Designing a nanobody against PTS lactose/cellobiose transporter subunit IIA

The binder covers a helical surface on subunit IIA of a PTS lactose/cellobiose transporter from Bacillota. The surface runs along the N-terminal stretch of the target and takes in a leucine and two histidines from later in the chain. The binder, a nanobody (VHH), meets it with all three CDR loops and part of its framework.

The target sequence, which may be one domain of the protein: MEQVAMELISKSGEARSLAFQALQEAKAGRTDEAALLMKESLICSKQAHKAQSKLLFSESEGNKTEITVLLIHAQDHLMNSLLAQELIKEIIELHESKADKSN

The starting nanobody: EVQLQESGGGLVQAGGSLRLSCAASGSTISGYEMGWYRQAPGKQREVVAVILPSGIGYYVDSVKGRFTISRDNAKNTVYLQMNSLKPEDTAVYYCNVIQGGPGIRNEWGKGTLVTVSS

Residues are numbered sequentially along each chain, not by an antibody scheme. All structures and binding changes here are computational predictions, and none is measured. Each design is compared with its parent, the best design up to that point, and edits are always in the binder.

What happens with Y58D, in CDR2? The edit is predicted to be strongly deleterious. In the parent, the binder's Y58 rests against target M6 and L70, whereas the aspartate version cannot be placed on the target with confidence. A broad aromatic ring suits those two hydrophobic side chains, and a short, charged one probably leaves them uncovered.

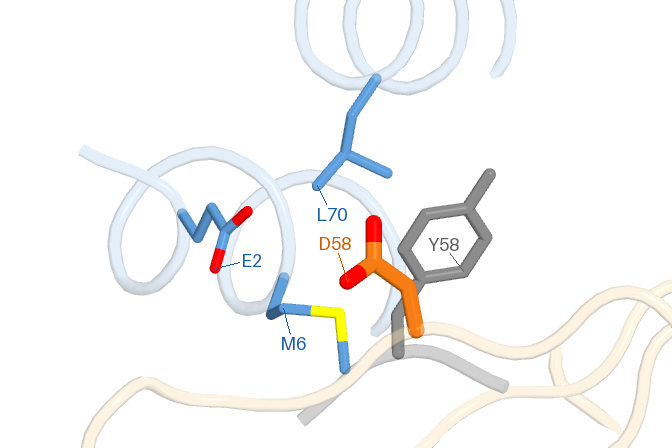
Y58D with target E2, M6 and L70, showing the old side chain in gray, the new one in orange and target residues in blue. Throughout, dashed lines are the polar contacts of just the one model drawn; the text counts only contacts that most of the models share.

How does L52V fare in the same loop? It is predicted to be neutral. The binder's L52 lies against target H73, and the shorter valine makes no consistent contact with the target. The leucine's contact seems to contribute little, and the parent stays.

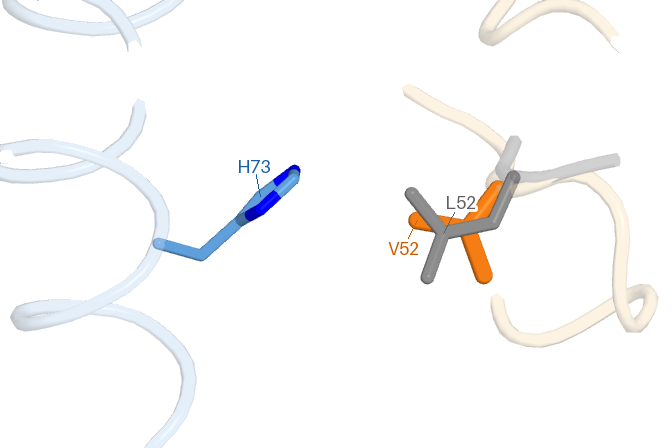
L52V beside target H73.

What does G101S do in CDR3? Predicted binding is essentially unchanged. The glycine only grazes target F20, and serine brushes both R16 and F20 without engaging either. This position appears to have room for a small polar side chain but to gain nothing from it, so the edit is not kept.

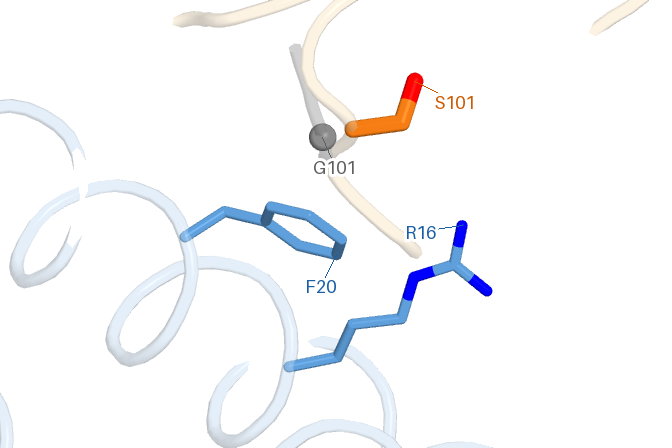
G101S with target R16 and F20.

What is the effect of E33K, in CDR1? This design is predicted to bind far more weakly. The binder's E33 hydrogen-bonds to target H73 and H77 and also sits against H73, while the lysine version has no reliable bound arrangement. A carboxylate can accept hydrogen bonds from both histidine rings. Lysine is a positively charged donor, so it probably cannot reproduce that pairing.

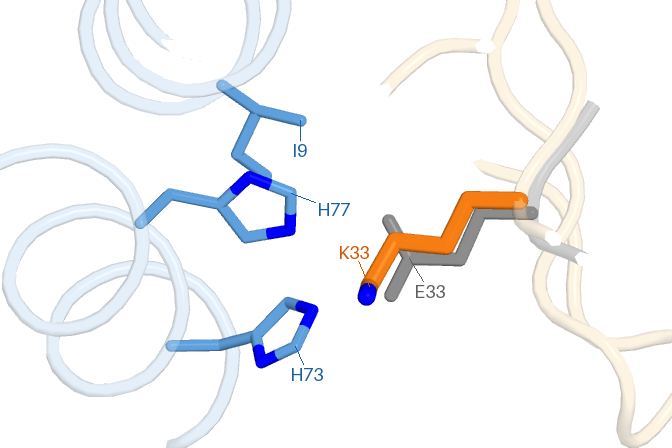
E33K with target I9, H73 and H77.

How does CDR3 respond to G100L? The edit is predicted to be deleterious. In the parent, the backbone of G100 hydrogen-bonds to target S17. With leucine the binding mode becomes uncertain, so no new contacts can be described. A bulky side chain may interfere with the way the loop lies along the helix.

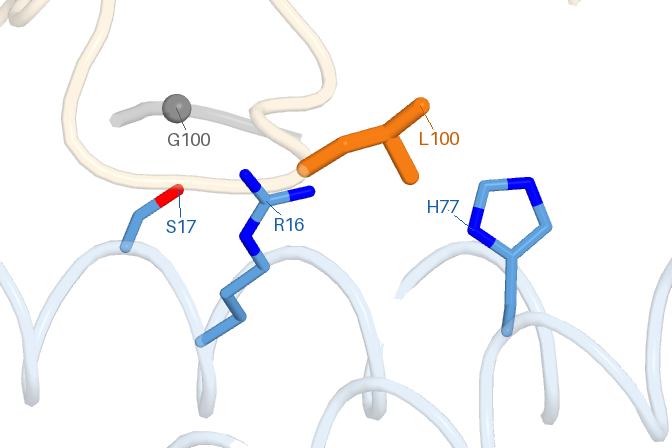
G100L, laid onto the earlier design's pose, with target R16, S17 and H77.

What about Q99G, one position earlier? It is predicted to be beneficial and becomes the new parent. The binder's Q99 hydrogen-bonds to and packs against target R16 and H77, while glycine only skims G13, R16 and S17. The backbone bond from G100 to target S17 also goes. Further along the loop, however, the binder's R105 gains a backbone hydrogen bond to target Q21 and a salt bridge with E25. Removing the side chain may let CDR3 settle more comfortably, which shows that a residue with good contacts of its own is not always the best choice.

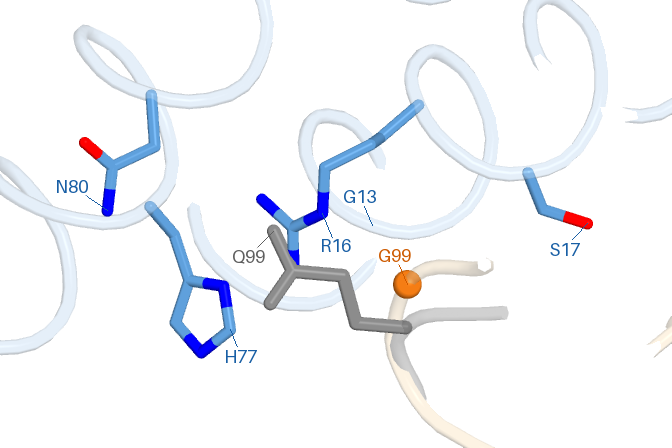
Q99G with target G13, R16, S17, H77 and N80.

What does E33I do to this parent? Much weaker binding is predicted. The glutamate's hydrogen bonds to target H73 and H77 give way to a complex with no dependable orientation. Isoleucine is branched and nonpolar, with no side-chain atom that can hydrogen-bond to a histidine, which is the likely problem.

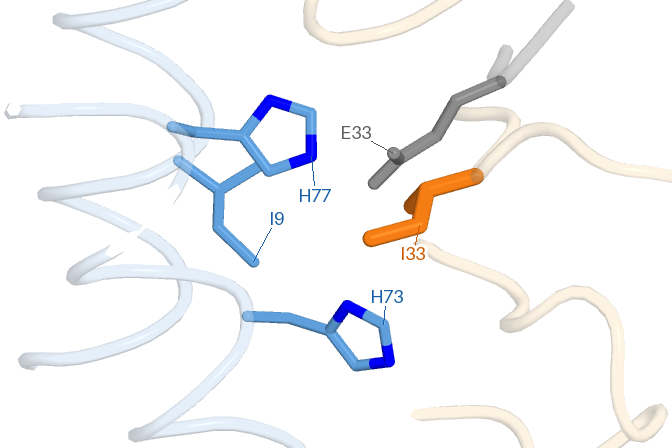
E33I with target I9, H73 and H77.

Does R105S, in CDR3, change anything? The edit is predicted to be neutral and is not carried forward. The binder's R105 has a backbone hydrogen bond to target Q21 and a salt bridge with E25, whereas serine keeps no lasting contact. Salt bridges exposed to water are often worth little, and this one appears dispensable. It is therefore unlikely to account alone for the gain from Q99G.

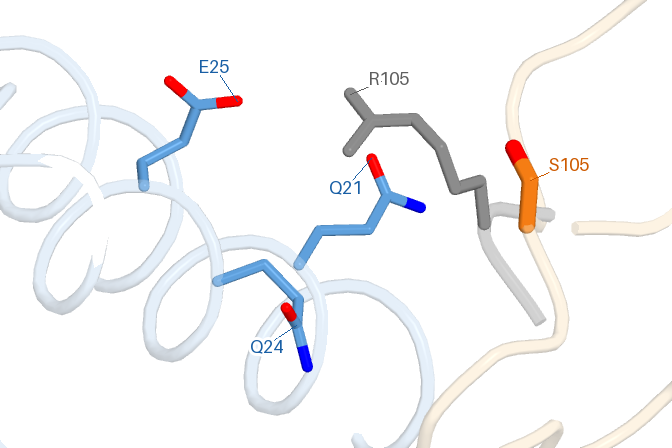
R105S with target Q21, Q24 and E25.

How does E33Y compare with the parent? It is predicted to be highly deleterious. The glutamate links target H73 and H77, but with tyrosine no trustworthy complex emerges. Although tyrosine can form hydrogen bonds, its single hydroxyl on a large, rigid ring is probably a poor substitute for the two oxygens of a carboxylate.

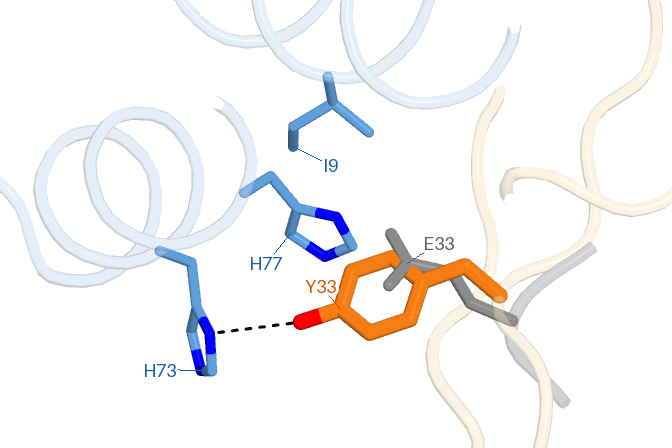
E33Y with target I9, H73 and H77.

What follows from N106G, in CDR3? The design is predicted to bind more tightly, and it takes over as the parent, carrying Q99G+N106G. The binder's N106 hydrogen-bonds to target S17 and lies against it. Glycine instead makes a backbone hydrogen bond to target Q21, while the binder's G99 picks up a backbone bond to S17 and its E107 comes to rest on Q21. The asparagine may have been occupying space that the loop's main chain can use to better effect.

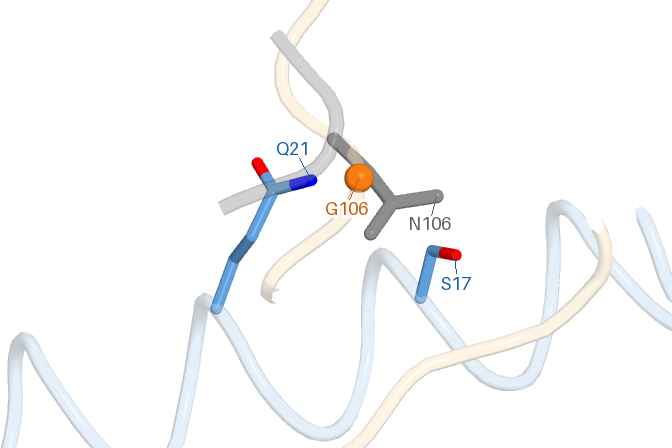
N106G with target S17 and Q21.

What does R105Q bring? No appreciable change in binding is predicted, so the parent stands. The binder's R105 now packs against target Q21 and Q24 and retains its backbone bond to Q21. Glutamine keeps all of this and also reaches target F20. Together with the serine result, this suggests that neither positive charge nor extra packing matters much here.

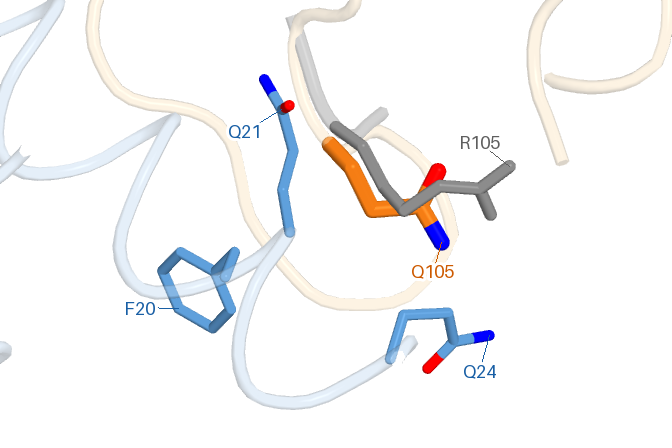
R105Q with target F20, Q21 and Q24.

How does L52M fare in CDR2? The edit is predicted to be beneficial and is carried forward alongside Q99G+N106G. Methionine sits against target H73 just as leucine does. The new contact is elsewhere, a hydrogen bond between the backbones of binder G99 and target G13. A flexible, unbranched side chain may fit the histidine in a way that lets the binder seat a little differently. Since valine is neutral here despite losing the contact, touching H73 does not in itself explain the gain.

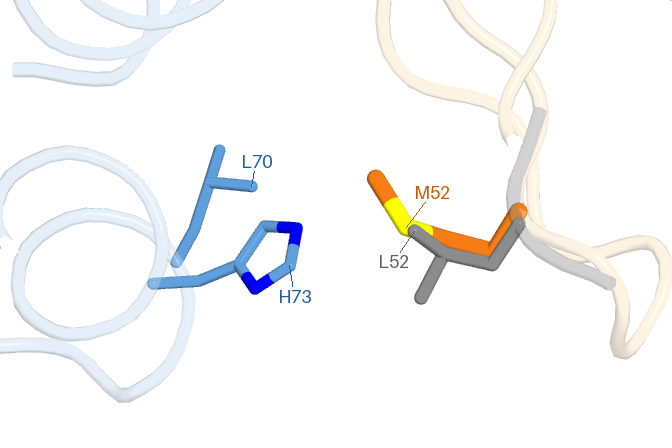
L52M with target L70 and H73.

What happens with G100I? The design is predicted to bind more weakly. In this parent, G100 makes only glancing contact with target R16, S17 and F20. Isoleucine packs against R16 and F20, but the binder's G99 loses its backbone bonds to target G13 and S17, and its P102 comes away from F20. The added bulk seems to displace the loop and cost more than it supplies.

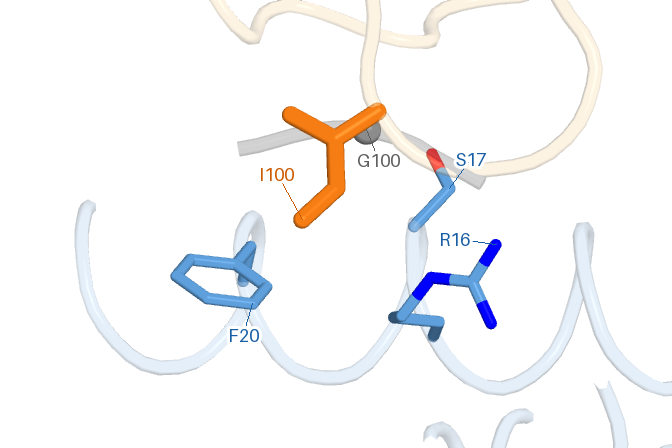
G100I with target R16, S17 and F20.

What does E33K do now that the parent carries L52M+Q99G+N106G? It is predicted to be deleterious, though by a smaller margin than in the starting design. Lysine lies against target I9, H73 and H77, but of the glutamate's hydrogen bonds to the two histidines it keeps only the one to H73. It also brings a positive charge close to target R16. The binder's G99 loses its bonds to target G13 and S17, while new contacts form from binder Y58 to target E2, G100 to S17 and R105 to F20. These apparently fail to offset the lost bonds and the likely repulsion.

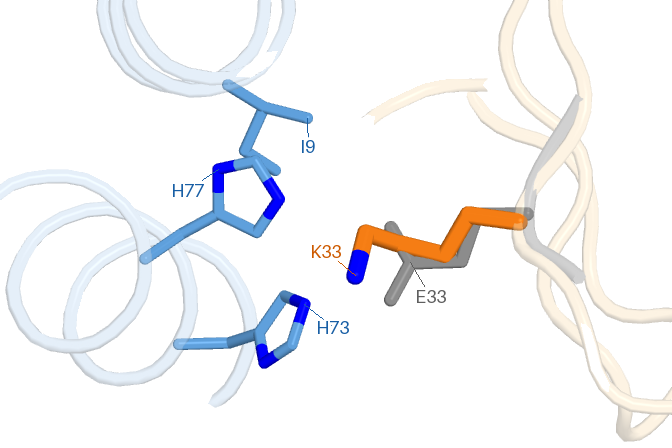
E33K with target I9, H73 and H77.

How does G106M turn out? Weaker binding is predicted. The glycine's backbone bond to target Q21 is replaced by one to S17, and the methionine packs against target G13 and S17. Those are the residues that the binder's G99 bonds to in the parent, and both of those bonds disappear, as does the one from binder R105 to target Q21. Like the original asparagine, methionine seems to compete with the loop's backbone for the same patch of helix.

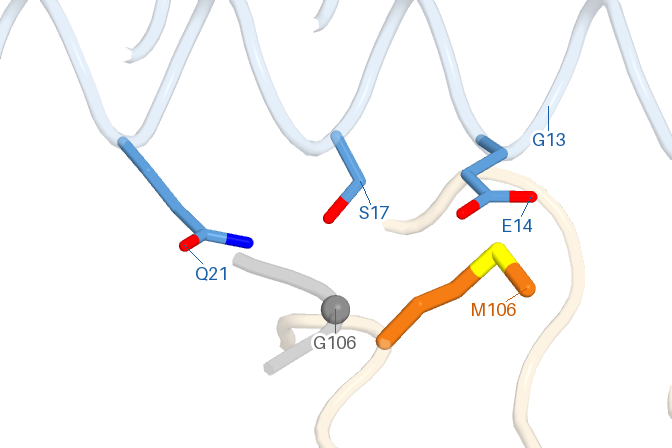
G106M with target G13, E14, S17 and Q21.

What is the result of E33W? It is predicted to bind far more weakly than the parent. Tryptophan spreads over target I9, L70, H73 and H77, but makes neither of the glutamate's hydrogen bonds to the histidines. In CDR3, the binder's G100 gains backbone bonds to target R16 and S17, while G99 loses its bond to S17. Broader packing does not appear to replace well-matched polar contacts at this position.

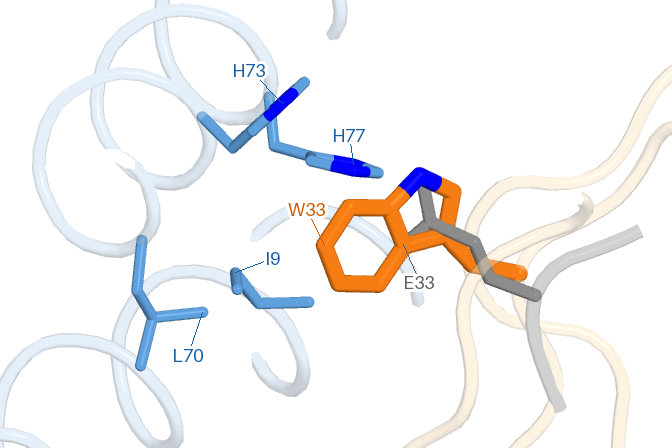
E33W with target I9, L70, H73 and H77.

What does G100F do? The edit is predicted to be deleterious. Where glycine hardly meets the target, phenylalanine presses against R16 and F20, ordinarily good partners for an aromatic ring. However, the backbone bond between binder G99 and target G13 is lost, and binder E107 leaves target Q21. As with leucine and isoleucine, a large side chain probably disturbs the loop's fit.

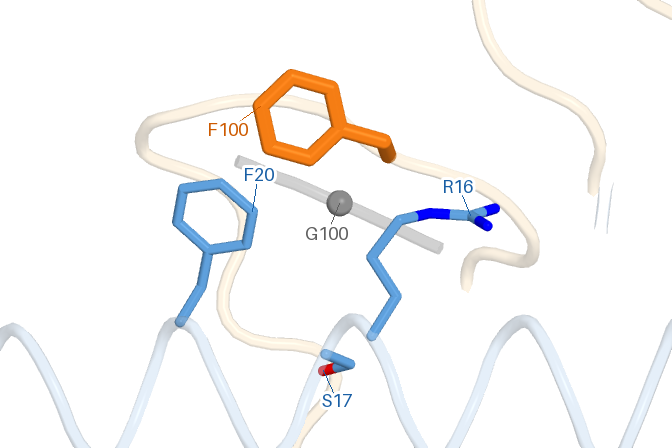
G100F with target R16, S17 and F20.

How does Y58D fare in the current parent? A large loss of binding is predicted, as in the starting design. The tyrosine still covers target M6 and L70, and with aspartate the binder again has no well-defined position. The edits accumulated elsewhere do not seem to lessen the need for this hydrophobic contact.

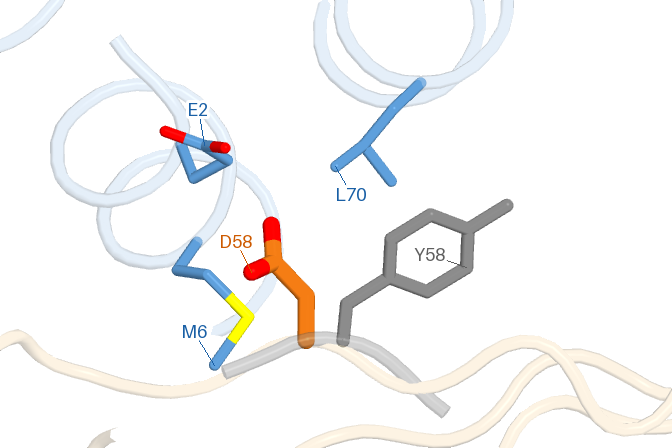
Y58D with target E2, M6 and L70.

What comes of V50L, in CDR2? It is predicted to be neutral and is not kept. The binder's V50 touches target M6, and the longer leucine reaches both M6 and I9. Either aliphatic side chain seems to suit this hydrophobic patch, and the extra reach brings no clear benefit.

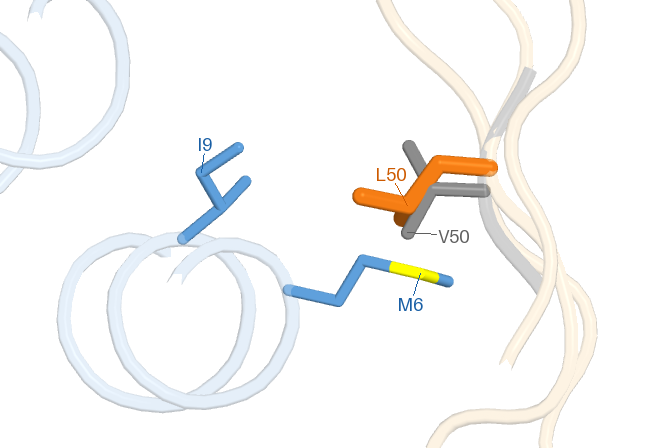
V50L with target M6 and I9.

The best design overall carries L52M+Q99G+N106G. It is predicted to bind much more tightly than the starting nanobody, although confidence in its modelled interface is only moderate.

Its sequence: EVQLQESGGGLVQAGGSLRLSCAASGSTISGYEMGWYRQAPGKQREVVAVIMPSGIGYYVDSVKGRFTISRDNAKNTVYLQMNSLKPEDTAVYYCNVIGGGPGIRGEWGKGTLVTVSS

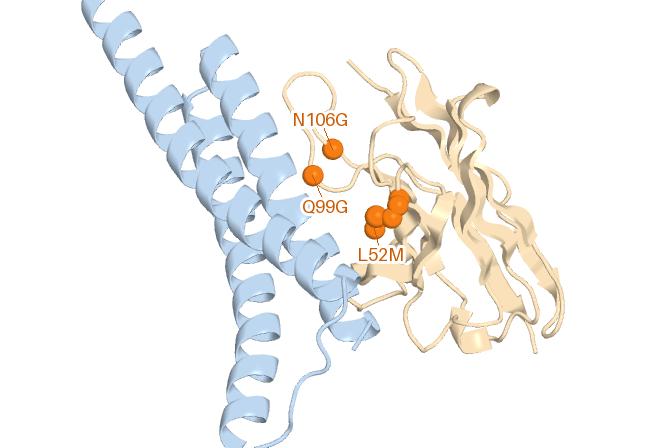
The whole final complex, with the target in pale blue, the binder in pale orange and the side chains that differ from the start as orange spheres.

What does this target want from a binder? The predictions favor glutamate at binder position 33, bonded to target H73 and H77, and tyrosine at 58, covering target M6 and L70. They disfavor lysine, isoleucine, tyrosine and tryptophan at 33, and aspartate at 58. Methionine is the best residue tried at 52, against target H73, while valine or leucine serves at 50. The binder's framework adds V47 and V60 around target M6, a backbone bond from D61 to target Q3 and a salt bridge from K64 to target E2, though no edit tests these.

Along target G13, S17 and Q21, the predictions favor a CDR3 that binds largely through its backbone, with glycine at binder positions 99, 100 and 106, and the untested P102 resting on target F20. Positions 101 and 105 tolerate the polar substitutions tried. Bulky side chains at 100 and 106 are best avoided, because the packing they add comes with lost backbone hydrogen bonds and weaker predicted binding.